Nanobody mutations at the surface of a bacterial helicase

The starting design is a 116-residue nanobody modelled against a DEAD/DEAH box helicase from Bacteroidota, possibly a single domain of it. All structures and binding effects here are computational predictions, with no experimental measurements behind them.

Target sequence: MSNFKQTQGYQIIQNWMAEKGHTPFSFQDQTWERYHNEFSGMVVAPTGFGKTFSVFLAVVIDYFNYPERYKKGLKLIWISPLRSLAKDLAKAMNEVVDEIGLDWEVAVRNGDTPTNVRRKQERLMPDVLLTTPETLHLLFSQKKNSRWFKNVNCIAVDEWHELLGSKRGVLVELAIARIRNLSKKTSVWGITATIGNLEEAKNV

Starting nanobody: EVQLVESGGGLVQAGGSLRLFCAASGFTVSSYLMAWLRQAPGKRREWVALISRRGRTNYADSVKDRFTISRDNAKNTVSLQMNSLKPEDTAIYFCARYSVREGTLWGQGTQVTVSS

Modelled complex:
Amino acid sequence: MSNFKQTQGYQIIQNWMAEKGHTPFSFQDQTWERYHNEFSGMVVAPTGFGKTFSVFLAVVIDYFNYPERYKKGLKLIWISPLRSLAKDLAKAMNEVVDEIGLDWEVAVRNGDTPTNVRRKQERLMPDVLLTTPETLHLLFSQKKNSRWFKNVNCIAVDEWHELLGSKRGVLVELAIARIRNLSKKTSVWGITATIGNLEEAKNV
Amino acid sequence: EVQLVESGGGLVQAGGSLRLFCAASGFTVSSYLMAWLRQAPGKRREWVALISRRGRTNYADSVKDRFTISRDNAKNTVSLQMNSLKPEDTAIYFCARYSVREGTLWGQGTQVTVSS
């Protein structure tokens, strides 16, 4: 247990958080350690308590610990049912990337994404992609896009509880299965505020 | 050709000081996240210090307040000032450039031996 907190990735992120006046929550530490050990899982936390960054920072910590695990191209797919928050989340992620000094690109792709931005993304694959279940499904429909998904390290599914038992949730399950067929070492993480759906979420 | 070459290693007594240099060619050090790491015999390579594109520094707890990473953009070098050296600092020290686009670039390393 204490070995993970002695890793360089953990120390880098903890120090960065401390400069911002923050201390890791216990659920963040637990998520980061479980991701480090290549587990999939769920983050259950109240809204507004850093649950978004629990999965994102796990990927960053793991990169510093094992940079050879992270190939050129798409590393993290962030699936959210809500288009309205994607820009704010991407902005927050890009601020972290810039402050830490990583050369990662965080991009948004959904129905609101302009055509010129979509074309740029197709030429220059992002490192982190924020998208919707529907847009991700459409990306799979184009044979040329399978190259994007060969080295994905993590899939994060935001608001997992709202997707359970829905048609949108089926799209997510199919995407996860497809990506795991294309990529050998993909961790899957659900993010939810709702404890009551935890048992159903774990069965996916 | 893109490469990193470390220098400045050697034998030093405990309590002494040593300064390592990392010379970069084929790219500009200020455009990347640069780091020093070290590897003692039979042990895993461990991070020592890093310096970001904007000059922000970060240190492993074991070297904090004793080591200083710095960058000379005119000479295109990264250096590591090591003070109050201890026998446990004995290792091969490596310079690294982090990039997910181009991959991590490593130097060949320079030996630091702290006696006594």
């Amino acid at each position: 247990m204490s070995n993970f907190k002695q890793t360089q990735g953990y120390q880098i992120i903890q120090n960065w958080m401390a400069e911002k006046g923050h201390t890791p929550f216990s659920f963040q530490d637990q998520t980061w350690e479980r991701y480090h050990n290549e587990f999939s899982g769920m983050v259950v936390a109240p809204t507004g308590f850093g649950k978004t960054f629990s999965v994102f920072l796990a990927v960053v910590i793991d990169y510093f610990n094992y940079p050879e695990r992270y190939k050129k191209g798409l590393k993290l797919i962030w699936i959210s049912p809500l288009r309205s928050l994607a820009k704010d989340l991407a902005k927050a992620m890009n601020e972290v990337v810039d402050e830490i000094g990583l050369d990662w690109e965080v991009a948004v792709r959904n129905g609101d994404t302009p055509t010129n931005v979509r074309r740029k993304q197709e030429r220059l694959m992002p490192d982190v992609l924020l998208t919707t279940p529907e847009t991700l499904h459409l990306l799979f429909s184009q044979k040329k896009n399978s190259r994007w998904f060969k080295n994905v390290n993590c899939i994060a599914v935001d608001e997992w509880h709202e997707l359970l038992g829905s048609k949108r949730g089926v799209l997510v399950e199919l995407a996860i299965a497809r990506i795991r067929n294309l990529s050998k070492k993909t961790s899957v993480w659900g993010i939810t505020a709702t404890i009551g759906n935890l048992e159903e979420a774990k069965n996916v | 050709e893109v490469q990193l070459v470390e220098s400045g290693g050697g034998l030093v007594q405990a309590g002494g000081s040593l300064r390592l240099f990392c010379a970069a060619s084929g790219f500009t050090v200020s455009s990347y996240l640069m780091a020093w790491l070290r590897q003692a015999p039979g042990k895993r390579r461990e991070w020592v210090a890093l310096i970001s594109r904007r000059g922000r520094t970060n240190y492993a707890d074991s070297v904090k307040d004793r080591f200083t990473i710095s960058r000379d953009n005119a000479k295109n070098t990264v250096s590591l000032q090591m003070n109050s050296l201890k026998p446990e600092d004995t290792a091969i020290y490596f310079c690294a450039r982090y990039s997910v686009r181009e991959g991590t670039l490593w130097g060949q390393g320079t030996q630091v031996t702290v006696s006594s």

Residues are numbered sequentially along each chain, not by an antibody scheme. The nanobody sits across target helices and a neighboring loop. In its framework, Trp47 lies against target Gln8, Gln11 and Ile12, and Arg44 hydrogen-bonds to target Tyr66. Leu33 in CDR1 rests on target Phe64 and Gly101. CDR2 places Leu50 against target Ile12 and makes polar contacts through Arg53, Arg54, Arg56 and Asn58. In CDR3, Tyr98, Ser99 and Val100 gather around target Tyr63 and Asp103.

Each mutant is built on, and compared with, the baseline: the best design so far. Mutations are always in the nanobody.

1. What does Asn58Thr + Ser99Lys do? Asn58 in CDR2 hydrogen-bonds to target Asn15, and Ser99 in CDR3 to target Asp103. Result: The pair is predicted to destabilize the complex severely, leaving no reliable binding geometry. Threonine may be too short to reach Asn15, and lysine, despite complementing the charge of Asp103, may be too long for the serine's place. The starting design remains the baseline.

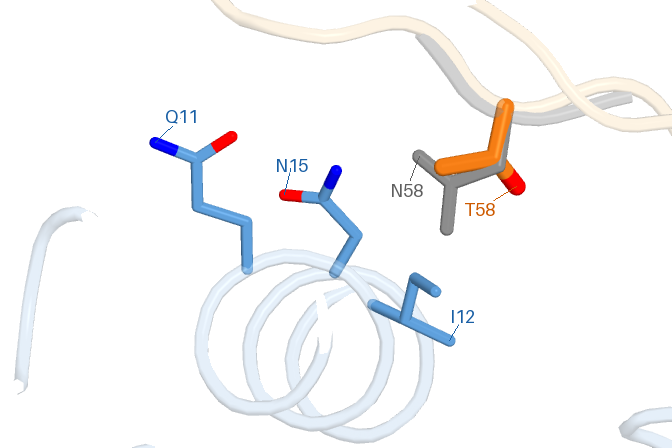
Asn58Thr overlaid on the earlier pose near target Gln11, Ile12 and Asn15, with the old side chain gray, the new one orange and target residues blue. Only one of the repeated predictions is pictured each time, with dashes for its possible hydrogen bonds; some don't hold up in repeat predictions, and the text doesn't count them.

2. How does Arg53Ser + Ser99Asp fare? Arg53 in CDR2 hydrogen-bonds to the backbone of target Leu102, next to Ser99's partner, target Asp103. Result: Binding is predicted to diminish sharply, and the mutant is dropped. Its position on the target is uncertain. Serine probably lacks arginine's reach, while the new aspartate could repel Asp103.

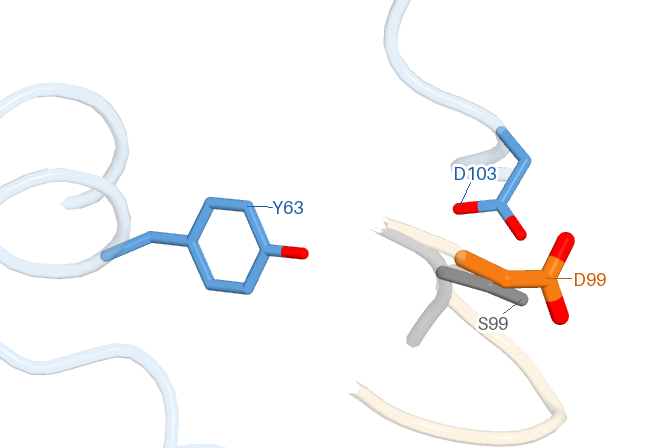
Ser99Asp overlaid on the earlier pose, beside target Tyr63 and Asp103.

3. What follows from Ser52Thr + Asn58Asp in CDR2? Ser52 only grazes target Ile100 and Gly101, while Asn58 bonds to target Asn15. Result: These mutations are predicted to destabilize the complex greatly and are not kept. No dependable arrangement emerges. Aspartate trades a hydrogen-bond donor for a negative charge near target Glu19, a plausible cost, though threonine's branch could also matter.

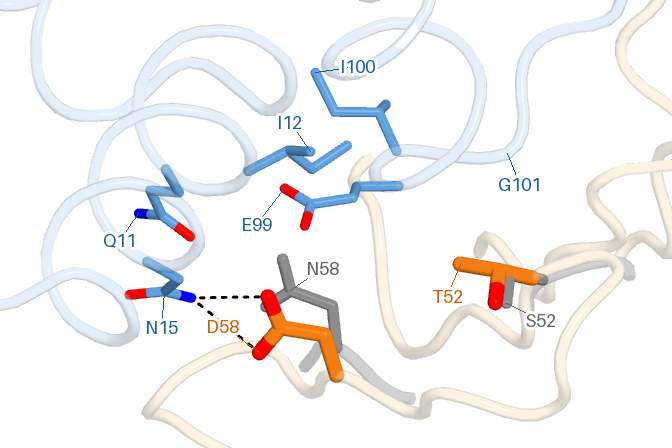
Ser52Thr + Asn58Asp with target Ile12, Asn15, Ile100 and Gly101.

4. What is the effect of Leu33Tyr + Arg54Ala? Leu33 in CDR1 touches target Phe64 and Gly101, and Arg54 in CDR2 forms a salt bridge with target Asp98. Result: The mutant is predicted to diminish binding heavily, so the baseline stands. It cannot be placed with confidence. Tyrosine may overfill the leucine's space; alanine cannot form the salt bridge, but that alone need not explain the outcome.

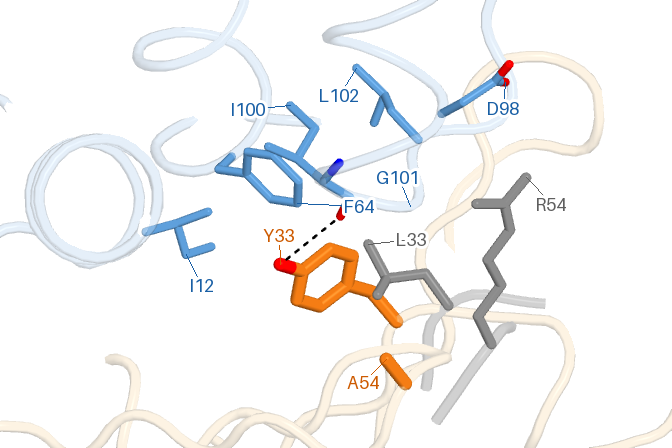
Leu33Tyr + Arg54Ala with target Phe64, Asp98 and Gly101.

5. What happens with Tyr59Met + Arg101Glu? Tyr59 in CDR2 brushes target Asn15, and Arg101 in CDR3 has marginal contact with target Lys72 and Asp103. Result: The complex is predicted to be strongly destabilized, with no settled orientation, and the mutant is discarded. Such light contacts explain little, although glutamate near Asp103 may be repelled.

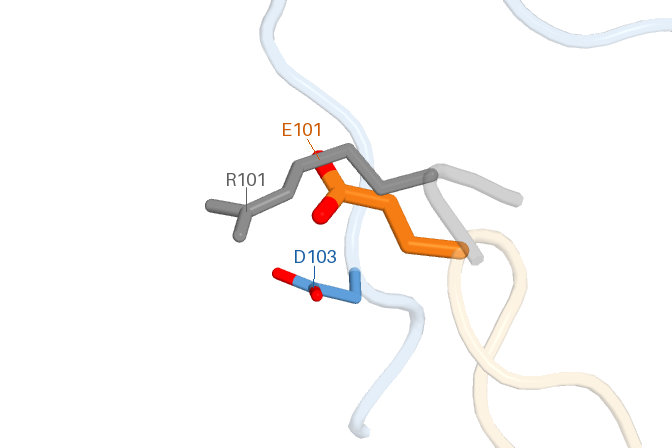
Arg101Glu beside target Asp103.

6. How does the complex respond to Tyr32Phe + Ser52Asn? Tyr32 in CDR1 has no consistent target contact, and Ser52 in CDR2 skims target Ile100 and Gly101. Result: This pair is predicted to stabilize the complex and becomes the baseline. Asn52 hydrogen-bonds to the backbone of target Glu99, while Phe32 still has no steady partner. Nanobody Trp47 also gains contact with target Asn15, and Thr104 with target Pro67. Asparagine's longer reach is a likely contributor, though neither mutation is tested alone.

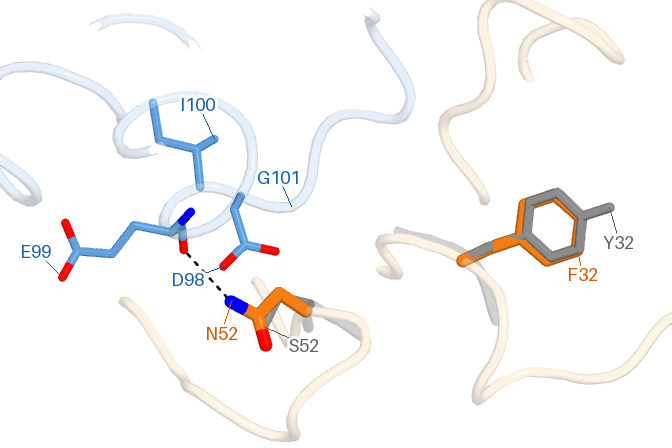
Tyr32Phe + Ser52Asn with target Asp98, Glu99, Ile100 and Gly101.

7. What comes of Arg53Val + Ser99Thr? Arg53 in CDR2 still bonds to the target's Leu102 backbone, and Ser99 in CDR3 to target Asp103. Result: Together they are predicted to diminish binding drastically, and neither is retained. The model finds no convincing fit. Valine's side chain cannot hydrogen-bond, and threonine keeps a hydroxyl but adds a methyl group that may crowd the site.

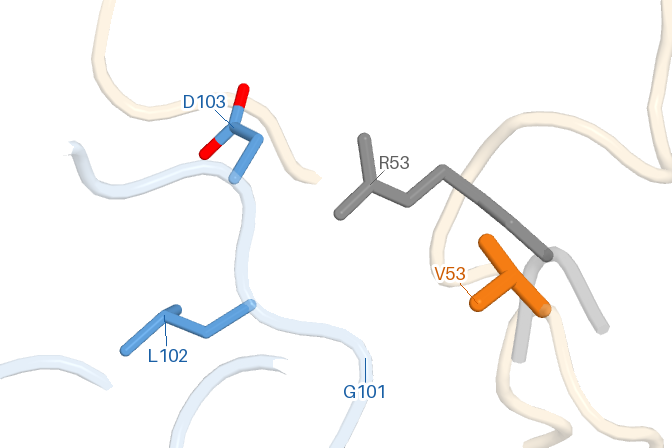
Arg53Val with target Gly101, Leu102 and Asp103.

8. What does Ser99His + Thr104Tyr do in CDR3? Ser99 bonds to target Asp103, and Thr104 rests against target Pro67. Result: The change is predicted to destabilize the complex severely and is set aside. Placement becomes unreliable, perhaps because rings in place of small side chains keep CDR3 from lying close to the target.

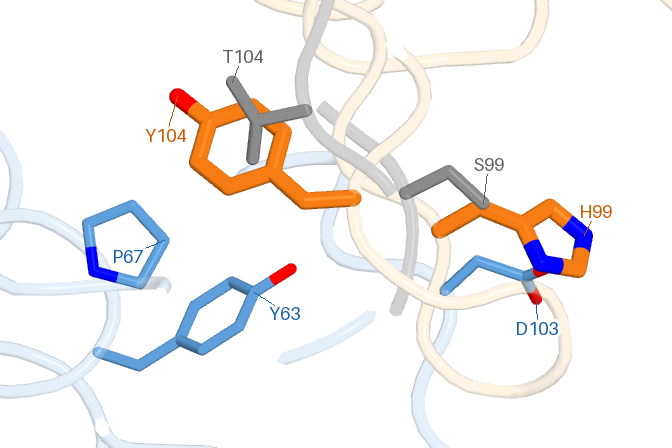
Ser99His + Thr104Tyr with target Tyr63, Pro67 and Asp103.

9. How does Arg56Asp + Thr57Asp play out in CDR2? In this baseline, Arg56 just reaches target Glu99, and Thr57 grazes target Glu19. Result: Binding is predicted to diminish steeply, with no clear docking arrangement, and the baseline is unchanged. Both aspartates would sit near target glutamates, so repulsion is a reasonable inference.

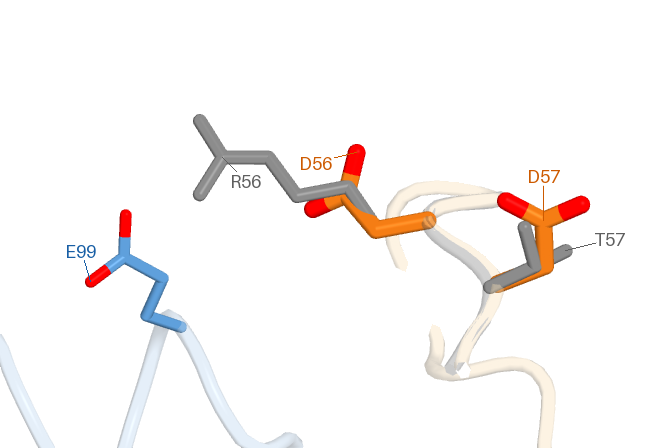
Arg56Asp + Thr57Asp overlaid on the earlier pose, near target Glu99.

10. What about Thr57Pro + Ser99Gly? Thr57 in CDR2 lightly touches target Glu19, while Ser99 in CDR3 hydrogen-bonds to target Asp103. Result: This mutant is predicted to destabilize the complex greatly and goes no further. Its binding mode is unresolved. Glycine removes the bonding hydroxyl and may loosen CDR3, while proline could distort the CDR2 backbone.

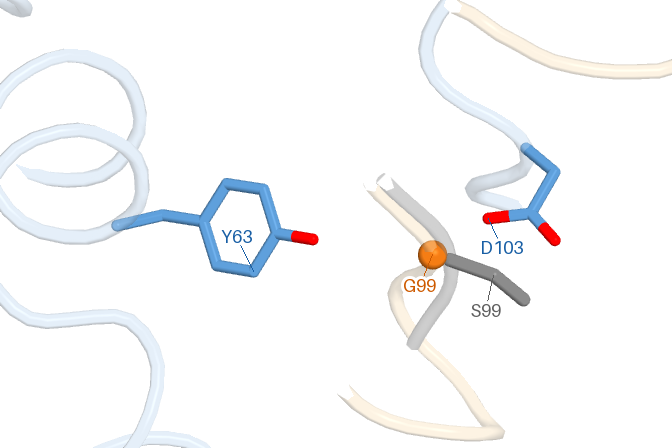
Ser99Gly beside target Tyr63 and Asp103.

11. What effect does Leu33Trp + Tyr98Phe have? Leu33 in CDR1 lies against target Phe64 and Gly101, and Tyr98 in CDR3 now rests on target Tyr63 and Phe64. Result: The pair is predicted to diminish binding sharply and is not adopted. No trustworthy complex is modelled. Phenylalanine preserves the ring at 98, making tryptophan's bulk the likelier cause, though the missing hydroxyl may count too.

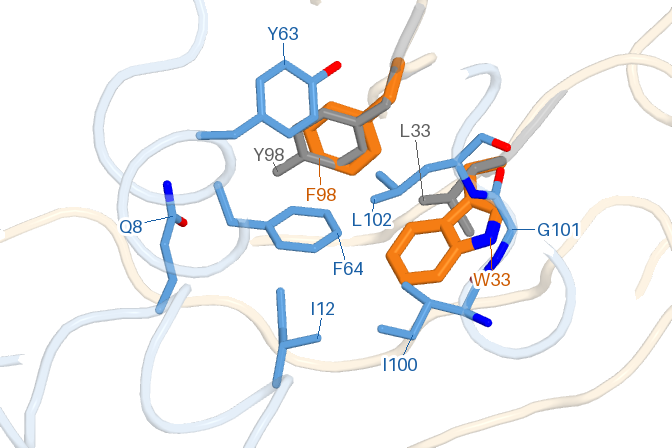
Leu33Trp + Tyr98Phe overlaid on the earlier pose, with target Tyr63, Phe64 and Gly101.

12. How does Tyr98Phe + Ser99Arg behave? These CDR3 neighbors meet target Tyr63 and Phe64 through the tyrosine, and target Asp103 through the serine. Result: The complex is predicted to be heavily destabilized, so the baseline holds. The nanobody's orientation is left in doubt. Like lysine, arginine may be too large at 99, but Tyr98Phe cannot be ruled out.

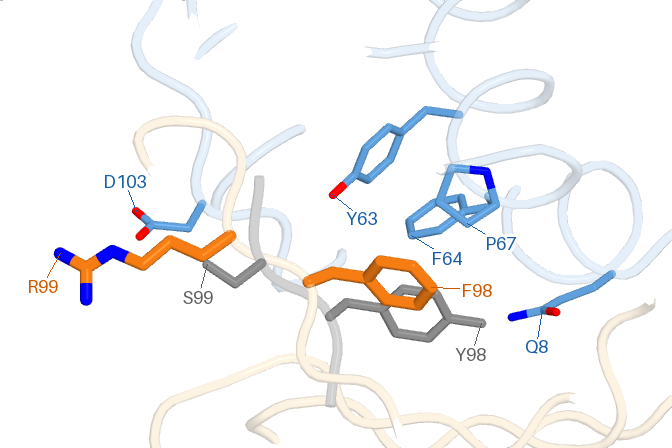
Tyr98Phe + Ser99Arg with target Tyr63, Phe64 and Asp103.

13. What follows from Leu33Arg + Arg53Gly? Leu33 in CDR1 contacts target Phe64 and Gly101, and Arg53 in CDR2 bonds to the target's Leu102 backbone. Result: These mutations are predicted to diminish binding severely and are abandoned. No credible fit is found. Arginine would bring charge into a nonpolar contact, and glycine has no side chain to reach Leu102.

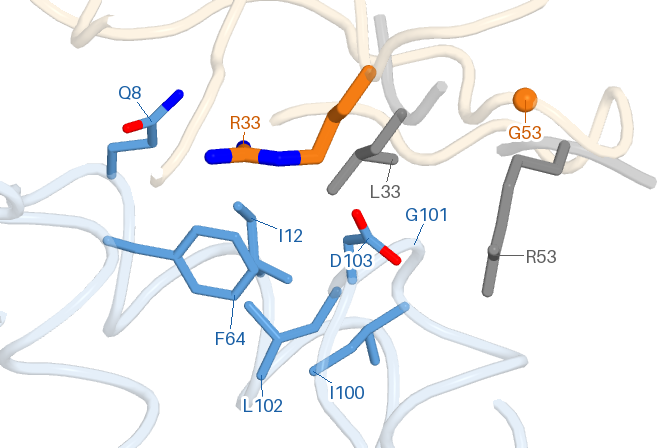
Leu33Arg + Arg53Gly with target Phe64, Gly101 and Leu102.

14. What does Leu33Phe + Val100Pro do? Leu33 in CDR1 meets target Phe64 and Gly101. Val100 in CDR3 nestles among target Tyr63, Lys75, Asp103 and Trp104, its backbone hydrogen-bonded to Asp103. Result: The mutant is predicted to destabilize the complex drastically and is dropped. Its placement is uncertain. Proline has no backbone NH to donate, and phenylalanine may be another oversized ring at 33.

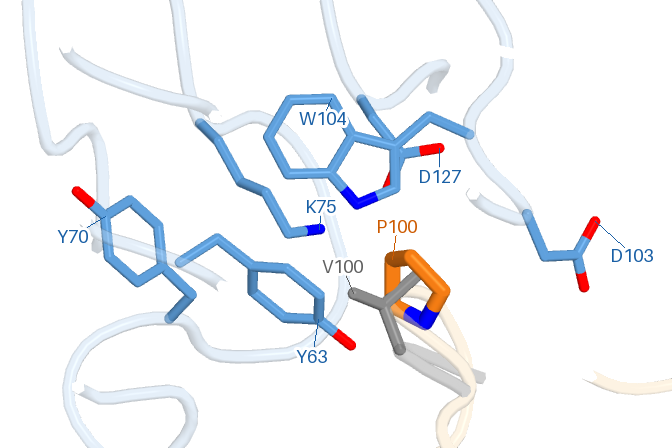
Val100Pro with target Tyr63, Lys75, Asp103 and Trp104.

15. How does Leu33Ala + Val100Thr fare? Leu33 in CDR1 covers target Phe64 and Gly101, while Val100 in CDR3 sits among target Tyr63, Lys75, Asp103 and Trp104. Result: Binding is predicted to diminish, and the baseline stays. Thr100 keeps much of valine's packing and hydrogen-bonds to Asp103, but Ala33 has no lasting contact. Nanobody Leu50 now meets target Phe64, and Asn52 touches target Ile100 and bonds to its backbone. However, nanobody Trp47 loses target Ile12 and Asn15, and Tyr98 loses target Tyr63. Alanine may leave a gap that shifts the interface, though threonine's share is unknown.

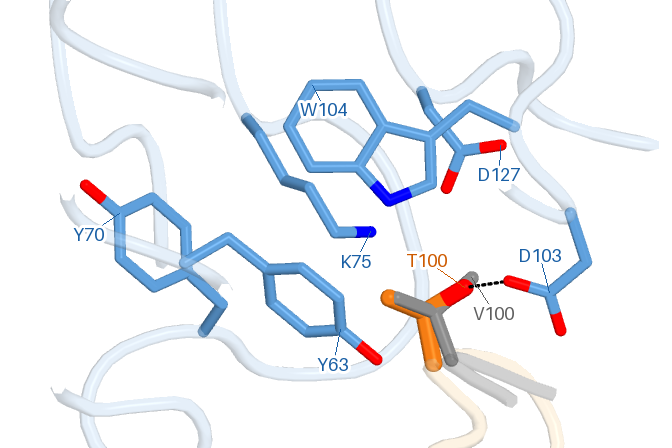
Val100Thr with target Tyr63, Lys75, Asp103 and Trp104.

16. What happens with Arg56Thr + Thr104Ile? Arg56 in CDR2 skims target Glu99, and Thr104 in CDR3 leans on target Pro67. Result: This pair is predicted to destabilize the complex strongly and is not carried forward. No well-defined pose remains. The contacts offer no clear explanation, though lost positive charge near Glu99 or extra bulk at Pro67 could contribute.

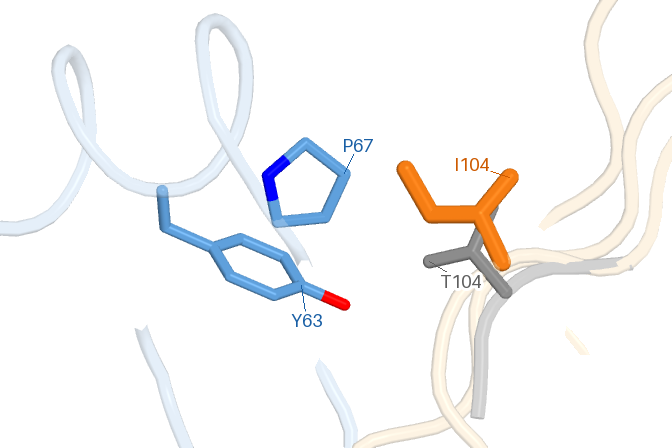
Thr104Ile overlaid on the earlier pose, near target Tyr63 and Pro67.

17. What comes of Arg54Asp + Asn58Arg in CDR2? Arg54 forms a salt bridge with target Asp98, and in this baseline Asn58 hydrogen-bonds to target Glu19. Result: The mutant is predicted to boost binding and becomes the baseline. Arg58 hydrogen-bonds to target Asn15, lies against target Trp16 and forms a salt bridge with Glu19, while Asp54 has no steady partner. Nanobody Leu37, Arg44 and Asn52 gain contacts with target Gln8, Gln6 and Gly101, respectively. Arginine's length and charge at 58 probably outweigh the lost Asp98 bridge, although the mutations are not separated.

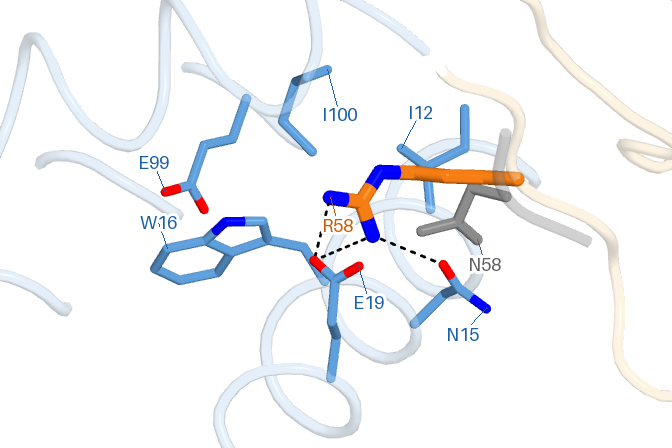
Asn58Arg with target Asn15, Trp16 and Glu19.

The best design overall carries Tyr32Phe + Ser52Asn + Arg54Asp + Asn58Arg. It is predicted to stabilize the complex greatly relative to the start, with a confidently modelled interface.

Final nanobody: EVQLVESGGGLVQAGGSLRLFCAASGFTVSSFLMAWLRQAPGKRREWVALINRDGRTRYADSVKDRFTISRDNAKNTVSLQMNSLKPEDTAIYFCARYSVREGTLWGQGTQVTVSS

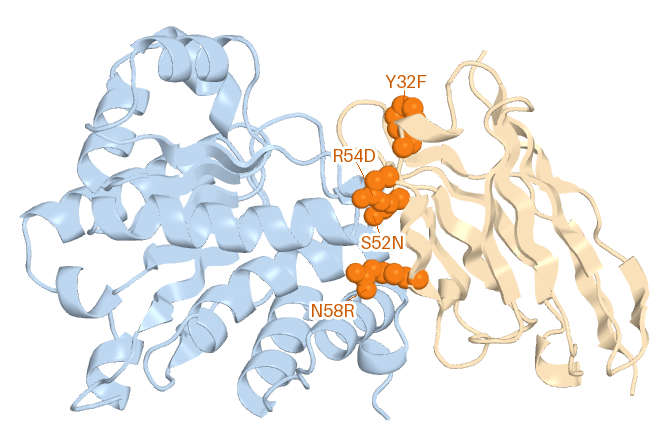
The whole final complex, with the target pale blue, the nanobody pale orange and side chains that differ from the start as orange spheres.

What does this target want from a binder? The predictions favor a close-fitting nonpolar center surrounded by well-placed polar groups. On the nanobody, that means a medium-sized aliphatic Leu33 against target Phe64 and Gly101, an aromatic Tyr98 against target Tyr63 and Phe64, and a compact Val100 whose backbone bonds to target Asp103. Trp47 and Leu50, never mutated here, cover target Ile12.

Among the polar positions, the predictions favor Asn52 and Arg53 reaching the target backbone at Glu99 and Leu102, and a long, positive Arg58 spanning target Asn15, Trp16 and Glu19. Small Ser99 bonds to target Asp103 and the Tyr63 backbone, Thr104 rests on target Pro67, and Arg101 ends up in a salt bridge with target Asp127. The bridge from position 54 to target Asp98 appears dispensable, at least alongside Arg58.

The predictions argue against rings, charge or a much smaller residue at 33, shortening Arg53, replacing Ser99, proline at 100, extra bulk at 104, and acidic residues at 56 to 58 or 101, near the target's own acids. Because every mutant changes two positions, these preferences remain inferences from pairs.